An arginine in a loop of the target, a PaaI family thioesterase from Alphaproteobacteria, is the landmark of this site. With a second arginine and a nearby lysine, it forms a basic patch that faces the binder, an antibody Fv.

Target sequence: MKHPANERPVATLEIMKQVVKQSPFCGHIGADVTACADGFAEVKLPFDATLAQHHGFLHGGLIGFLADTAMSWAAASVAGDVLTSEFRVHLLAPGRGETFFGRGHVIKAGRRQIVTRADVIAVRDGAEKLIATGTGTIMPVNIEGQS

Starting design: VH: EVKLEESGGGLVQPGGSMKLSCAASGFTLRYQIIDWVRQSPEKGLEWVAEIQGRFNDFAIHYAESVKGRFTVSRDDSKSSVYLQMNSLRAEDTGIYYCSGFNMQYWGQGTLVTVSA VL: QVVLTQSPGIMSASPGEKVTITCSASSSVGDVYWFQQKPGTSPKLWIYSTSNLVSGVPARFRGSGSGTSYSLTISRMEAEDAATYYCQQDASYPLTFGGGTKLEIK

All structures and effects described here are computed, and none is confirmed by experiment. Binder residues carry H: or L: for the heavy or light chain, target residues have no prefix, and numbering is sequential along each chain. The starting design is the first running best.

## Design 1: H:G26S + H:I33V + H:D35Y

In CDR-H1, H:G26 grazes P9, H:I33 rests against R111, and H:D35 forms a salt bridge with that arginine. Taken together, the swaps are predicted to make binding far weaker than in the running best. The variant finds no reliable pose. Losing an acid beside R111 is a plausible cause, but the effects cannot be separated.

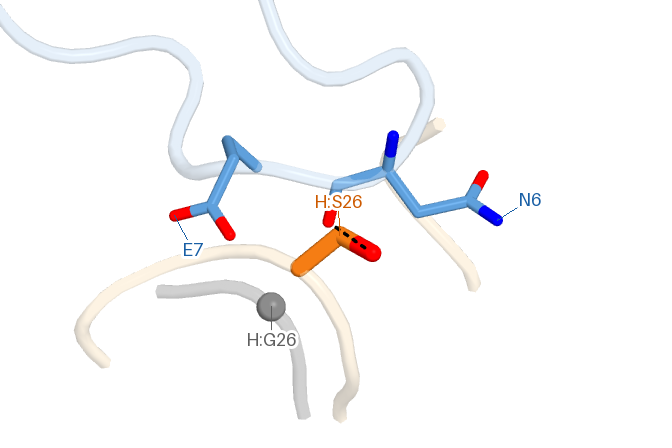
H:G26S near N6 and E7, with the old residue gray, the new one orange and the target's residues blue. Each close-up shows one of several predicted models, with close polar atoms joined by dashes; the text goes by what most predictions agree on, which may be fewer bonds.

## Design 2: H:N102G

H:N102, in CDR-H3, hydrogen-bonds to the backbone of R111. Carrying H:N102G, the binder is expected to attach far less firmly. No dependable complex emerges. Glycine removes the side chain and loosens the loop, and either change could be responsible.

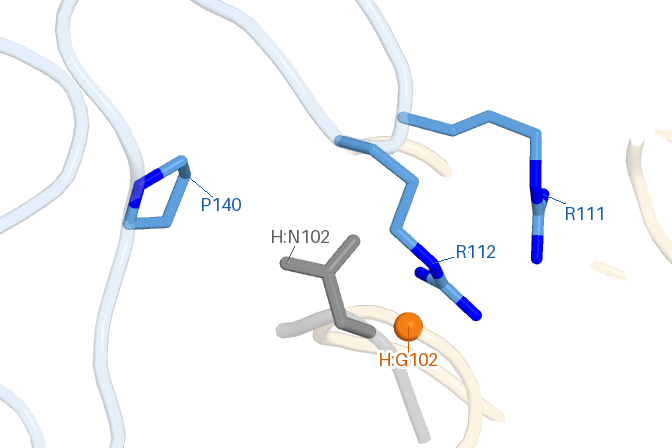
H:N102G beside R111, R112 and P140.

## Design 3: H:F55V + H:N102H + L:Y48I

H:F55, in CDR-H2, lies against D38, G39, V78 and V106 and shares a backbone hydrogen bond with A109. H:N102 bonds to the R111 backbone, and the framework residue L:Y48 touches N142. Here all three are swapped, and predicted binding is greatly diminished. The binder cannot be placed with confidence. Loss of aromatic surface may contribute, though this design isolates no single swap.

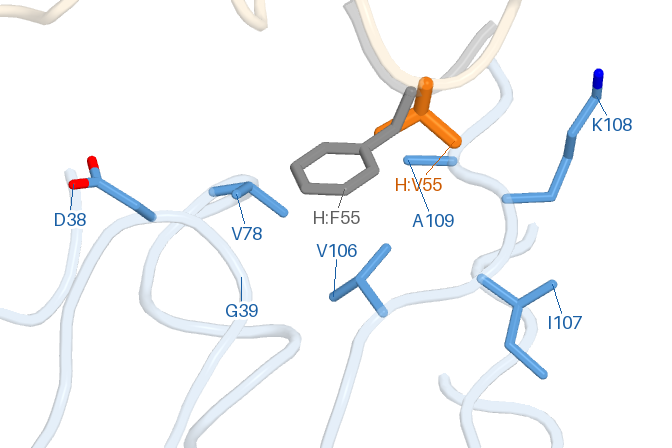
H:F55V, laid onto the earlier design's pose, among D38, G39, V78, V106 and A109.

## Design 4: H:D57Y

H:D57, in CDR-H2, makes a salt bridge with K108. The computed effect of H:D57Y on binding is strongly unfavorable, and the starting design remains the running best. With no trustworthy pose to inspect, the likeliest reading is that a bulky, neutral ring cannot replace a carboxylate next to the lysine.

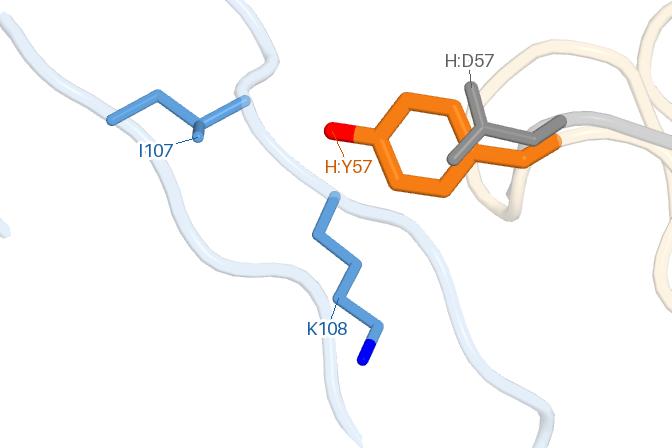
H:D57Y beside I107 and K108.

## Design 5: H:Y31N

H:Y31, in CDR-H1, hydrogen-bonds to D38 and leans on both D38 and V78. The H:Y31N variant is predicted to bind more tightly than the running best, and takes its place. Asparagine keeps the hydrogen bond, while H:R54 gains a salt bridge with D38 and a hydrogen bond to its backbone. The smaller side chain probably gives that arginine room to reach the acid.

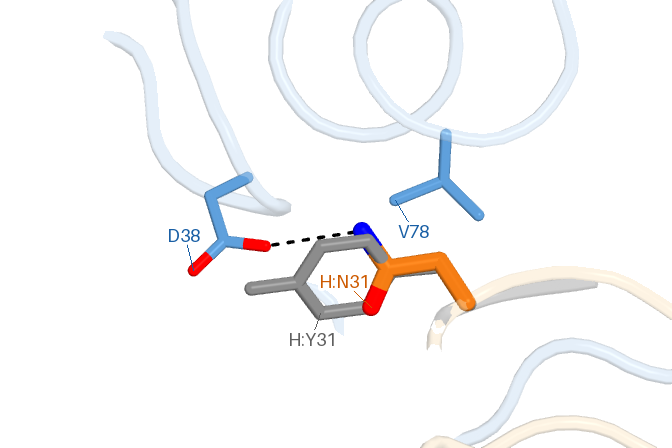
H:Y31N with D38 and V78.

## Design 6: H:G26P

H:G26 makes only glancing contact with P9. Carrying H:G26P, the binder is expected to attach about as firmly as before, and the swap is not kept. Proline finds no lasting partner, which suggests a peripheral position. Contacts shift elsewhere, including a new hydrogen bond from H:Q104 to N142, with no clear net benefit.

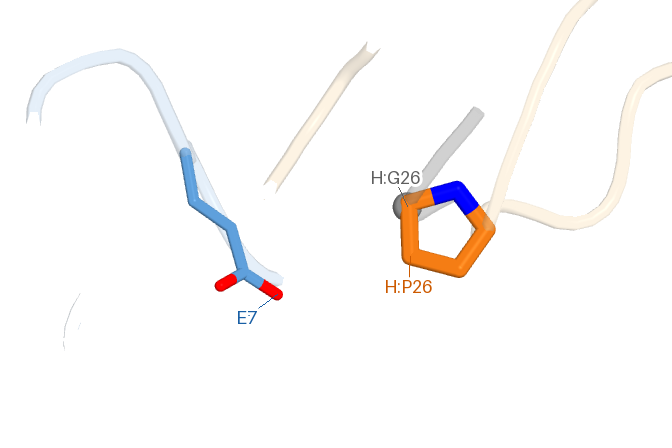
H:G26P near E7.

## Design 7: H:F55D

The ring of H:F55 nestles among D38, G39, V78, V106 and A109. Here aspartate replaces it, and modelled binding is sharply diminished. No convincing pose remains. A short, charged side chain probably suits this largely nonpolar patch poorly, and D38 may repel it.

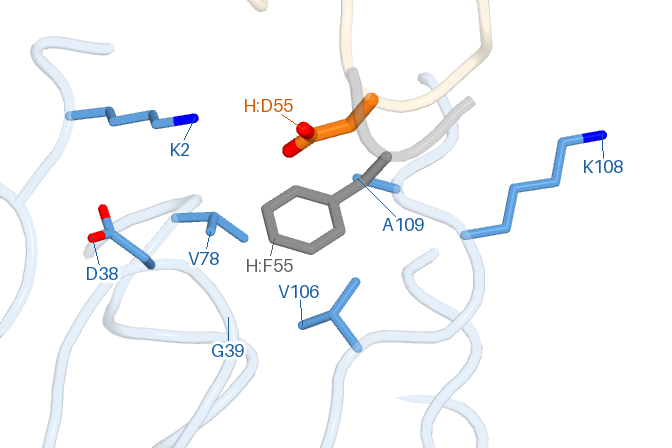
H:F55D among D38, G39, V78, V106, K108 and A109.

## Design 8: L:A91T

L:A91, in CDR-L3, just brushes R112. The predicted effect of L:A91T on binding is essentially null, so alanine stays. Threonine makes no persistent contact with the target, which may explain the indifference. A salt bridge appears between H:R30 and D38 without evident gain.

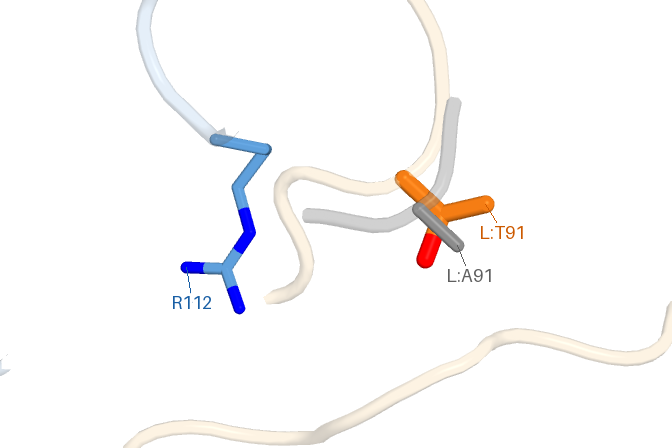
L:A91T near R112.

## Design 9: H:I33A

H:I33 lies against R111. Taken alone, H:I33A is predicted to leave the binder far weaker than the running best. Its position on the target becomes uncertain. Arginine offers a hydrocarbon stem and a flat face as well as a charge, and alanine is probably too short to support either. The smaller valine in design 1 may share this weakness.

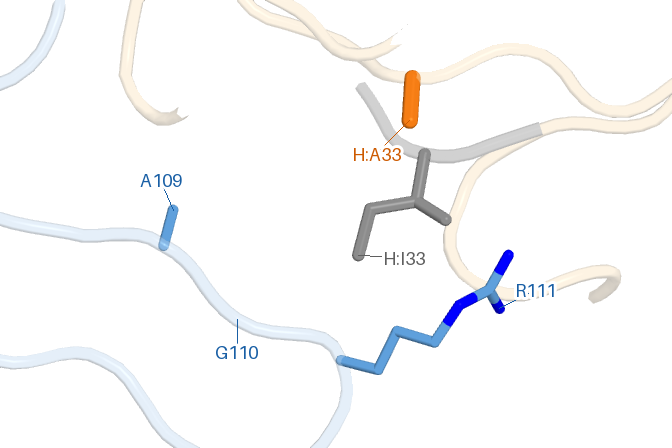
H:I33A beside A109, G110 and R111.

## Design 10: H:Q32I + L:Y48L + L:A91E

H:Q32, in CDR-H1, hydrogen-bonds to the V78 backbone. In the running best, L:Y48 rests on V141 and I143, and L:A91 skims R112. Carrying all three swaps, the binder is expected to attach less firmly, and none is kept.

H:I32 scarcely reaches V78, L:L48 meets N142, and L:E91 finds no stable partner despite the nearby arginine. New contacts of H:R30 with D38 and H:N31 with V78 do not compensate. The lost backbone bond or the lost ring could account for the decline.

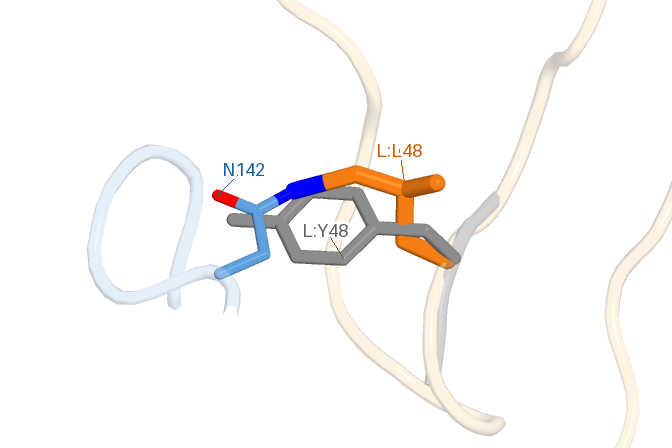
L:Y48L beside N142, with the old binder laid onto the new pose.

## Design 11: H:N102R

Here H:N102, with its hydrogen bond to the R111 backbone, gives way to arginine. Predicted binding is enhanced, and the swap joins H:Y31N in the running best. H:R102 bonds to the backbone of A79 and lies along R111 and P140, while L:S55 gains a backbone hydrogen bond with I143 and contact with E144. Reach and packing apparently outweigh the cost of another positive charge near the basic loop.

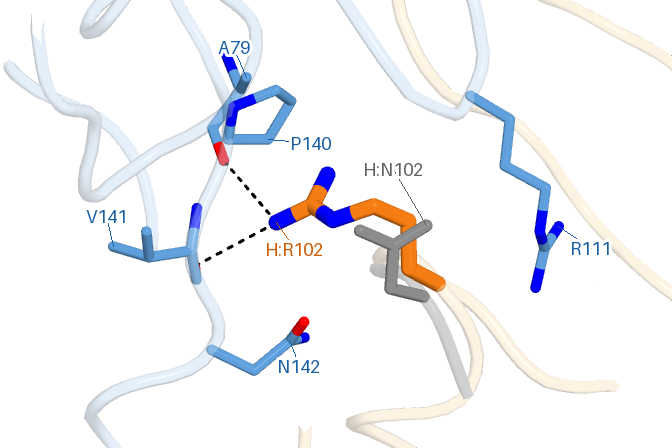
H:N102R among A79, R111, P140, V141 and N142.

## Design 12: H:R102K

H:R102 spans the A79 backbone, R111 and P140. The computed effect of H:R102K on binding is unfavorable, so arginine stays. Lysine touches N142 instead, and L:Y48 and L:S55 part from V141 and E144, respectively. Because the charge is unchanged, arginine's advantage probably lies in its length and its broad, flat guanidinium group.

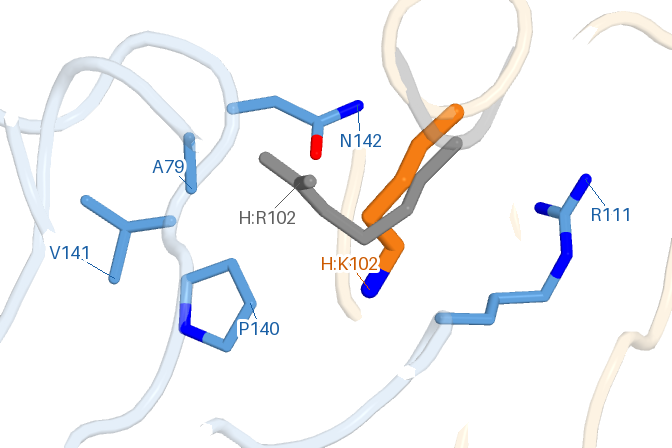
H:R102K with A79, R111, P140, V141 and N142.

## Design 13: H:F55V

H:F55 still covers D38, G39, V78, V106 and A109. On its own, H:F55V is predicted to give far looser binding than the running best. Valine retains only the contact with V106. The salt bridge from H:D57 to K108 also disappears, as does the contact of H:F101 with V10, and new hydrogen bonds to A109 and R112 do not make up the loss. Nonpolar character alone seems insufficient: the patch apparently needs the breadth of the ring.

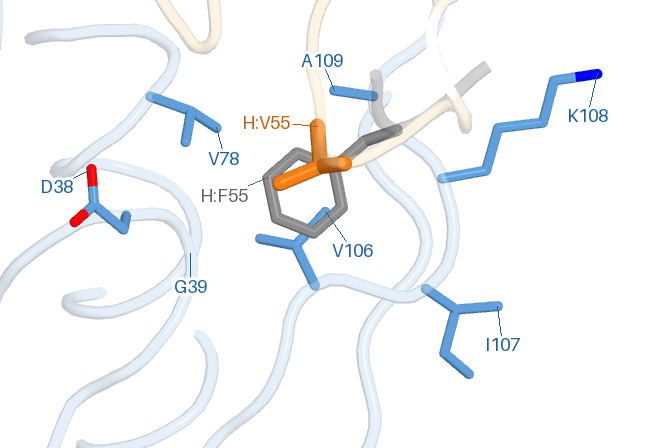
H:F55V among D38, G39, V78, V106, K108 and A109.

## Design 14: H:Q52H

H:Q52, in CDR-H2, lightly touches A109, G110 and R111. Carrying H:Q52H, the binder is expected to attach with about equal firmness, and the running best stands. Histidine settles against G110, but the H:R54 salt bridge to D38, the H:R102 bond to A79 and the L:S55 contact with E144 drop away. Gain and losses may roughly cancel.

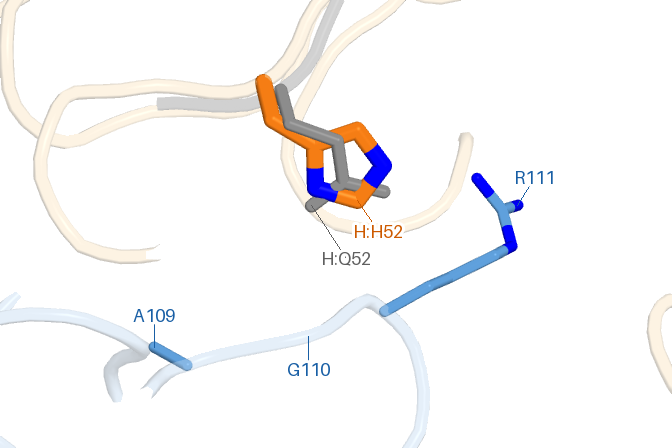
H:Q52H beside A109, G110 and R111.

## Design 15: H:G26P + H:Q52H + L:L95I

All three original residues make only faint contact: H:G26 with P9, H:Q52 with A109 through R111, and L:L95, in CDR-L3, with R111. Here the swaps are combined, and predicted binding is enhanced, making this the running best.

H:H52 presses on G110 and R111, L:I95 meets R111, and H:P26 has no steady partner. H:F101 gains contact with A79, and H:R102 with R112 despite their like charges. Closer packing around R111 is a plausible explanation. H:G26P and H:Q52H are each about neutral singly, but L:L95I is never tried alone, so the credit belongs to the combination.

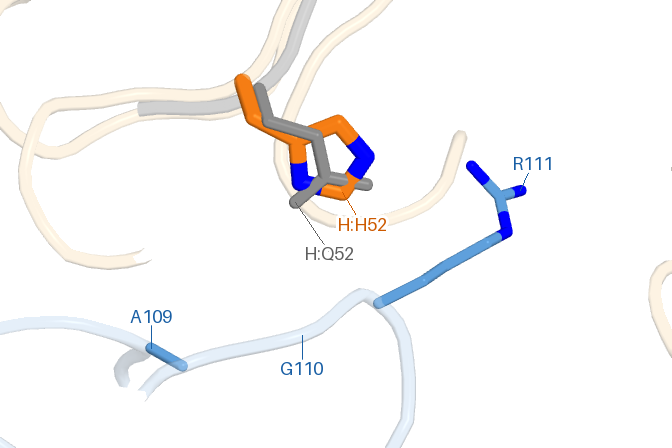
H:Q52H with A109, G110 and R111.

## What the target asks of a binder

Design 15 is the overall best, carrying H:G26P + H:Y31N + H:Q52H + H:N102R + L:L95I. Its interface is modelled with confidence, and it is predicted to bind far better than the start.

Final design: VH: EVKLEESGGGLVQPGGSMKLSCAASPFTLRNQIIDWVRQSPEKGLEWVAEIHGRFNDFAIHYAESVKGRFTVSRDDSKSSVYLQMNSLRAEDTGIYYCSGFRMQYWGQGTLVTVSA VL: QVVLTQSPGIMSASPGEKVTITCSASSSVGDVYWFQQKPGTSPKLWIYSTSNLVSGVPARFRGSGSGTSYSLTISRMEAEDAATYYCQQDASYPITFGGGTKLEIK

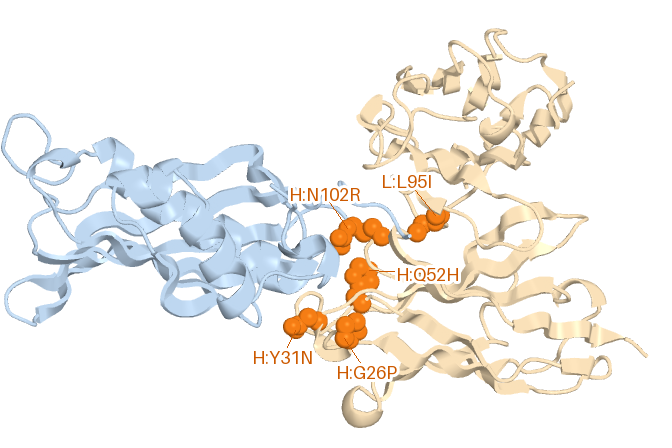
The whole final complex, with the target pale blue, the binder pale orange and side chains that differ from the start as orange spheres.

The predictions favor surrounding R111 with both charge and packing: acids at H:D35, H:E50 and L:D90, isoleucine at H:I33, and possibly the added surface of H:H52 and L:I95. They also favor an acid at H:D57 for K108, a broad aromatic ring at H:F55 for the patch around V78 and V106, and arginine at H:R102 to reach A79 and P140. Beside D38, the compact, polar H:N31 is preferred to tyrosine.

The changes to avoid, by the same predictions, are shrinking H:I33 or H:F55, putting an acid in place of that ring, trading H:D57 for tyrosine, and using glycine or lysine in place of H:R102. Heavy position 26 and light position 91 lie at the fringe, where the single swaps tried make little difference.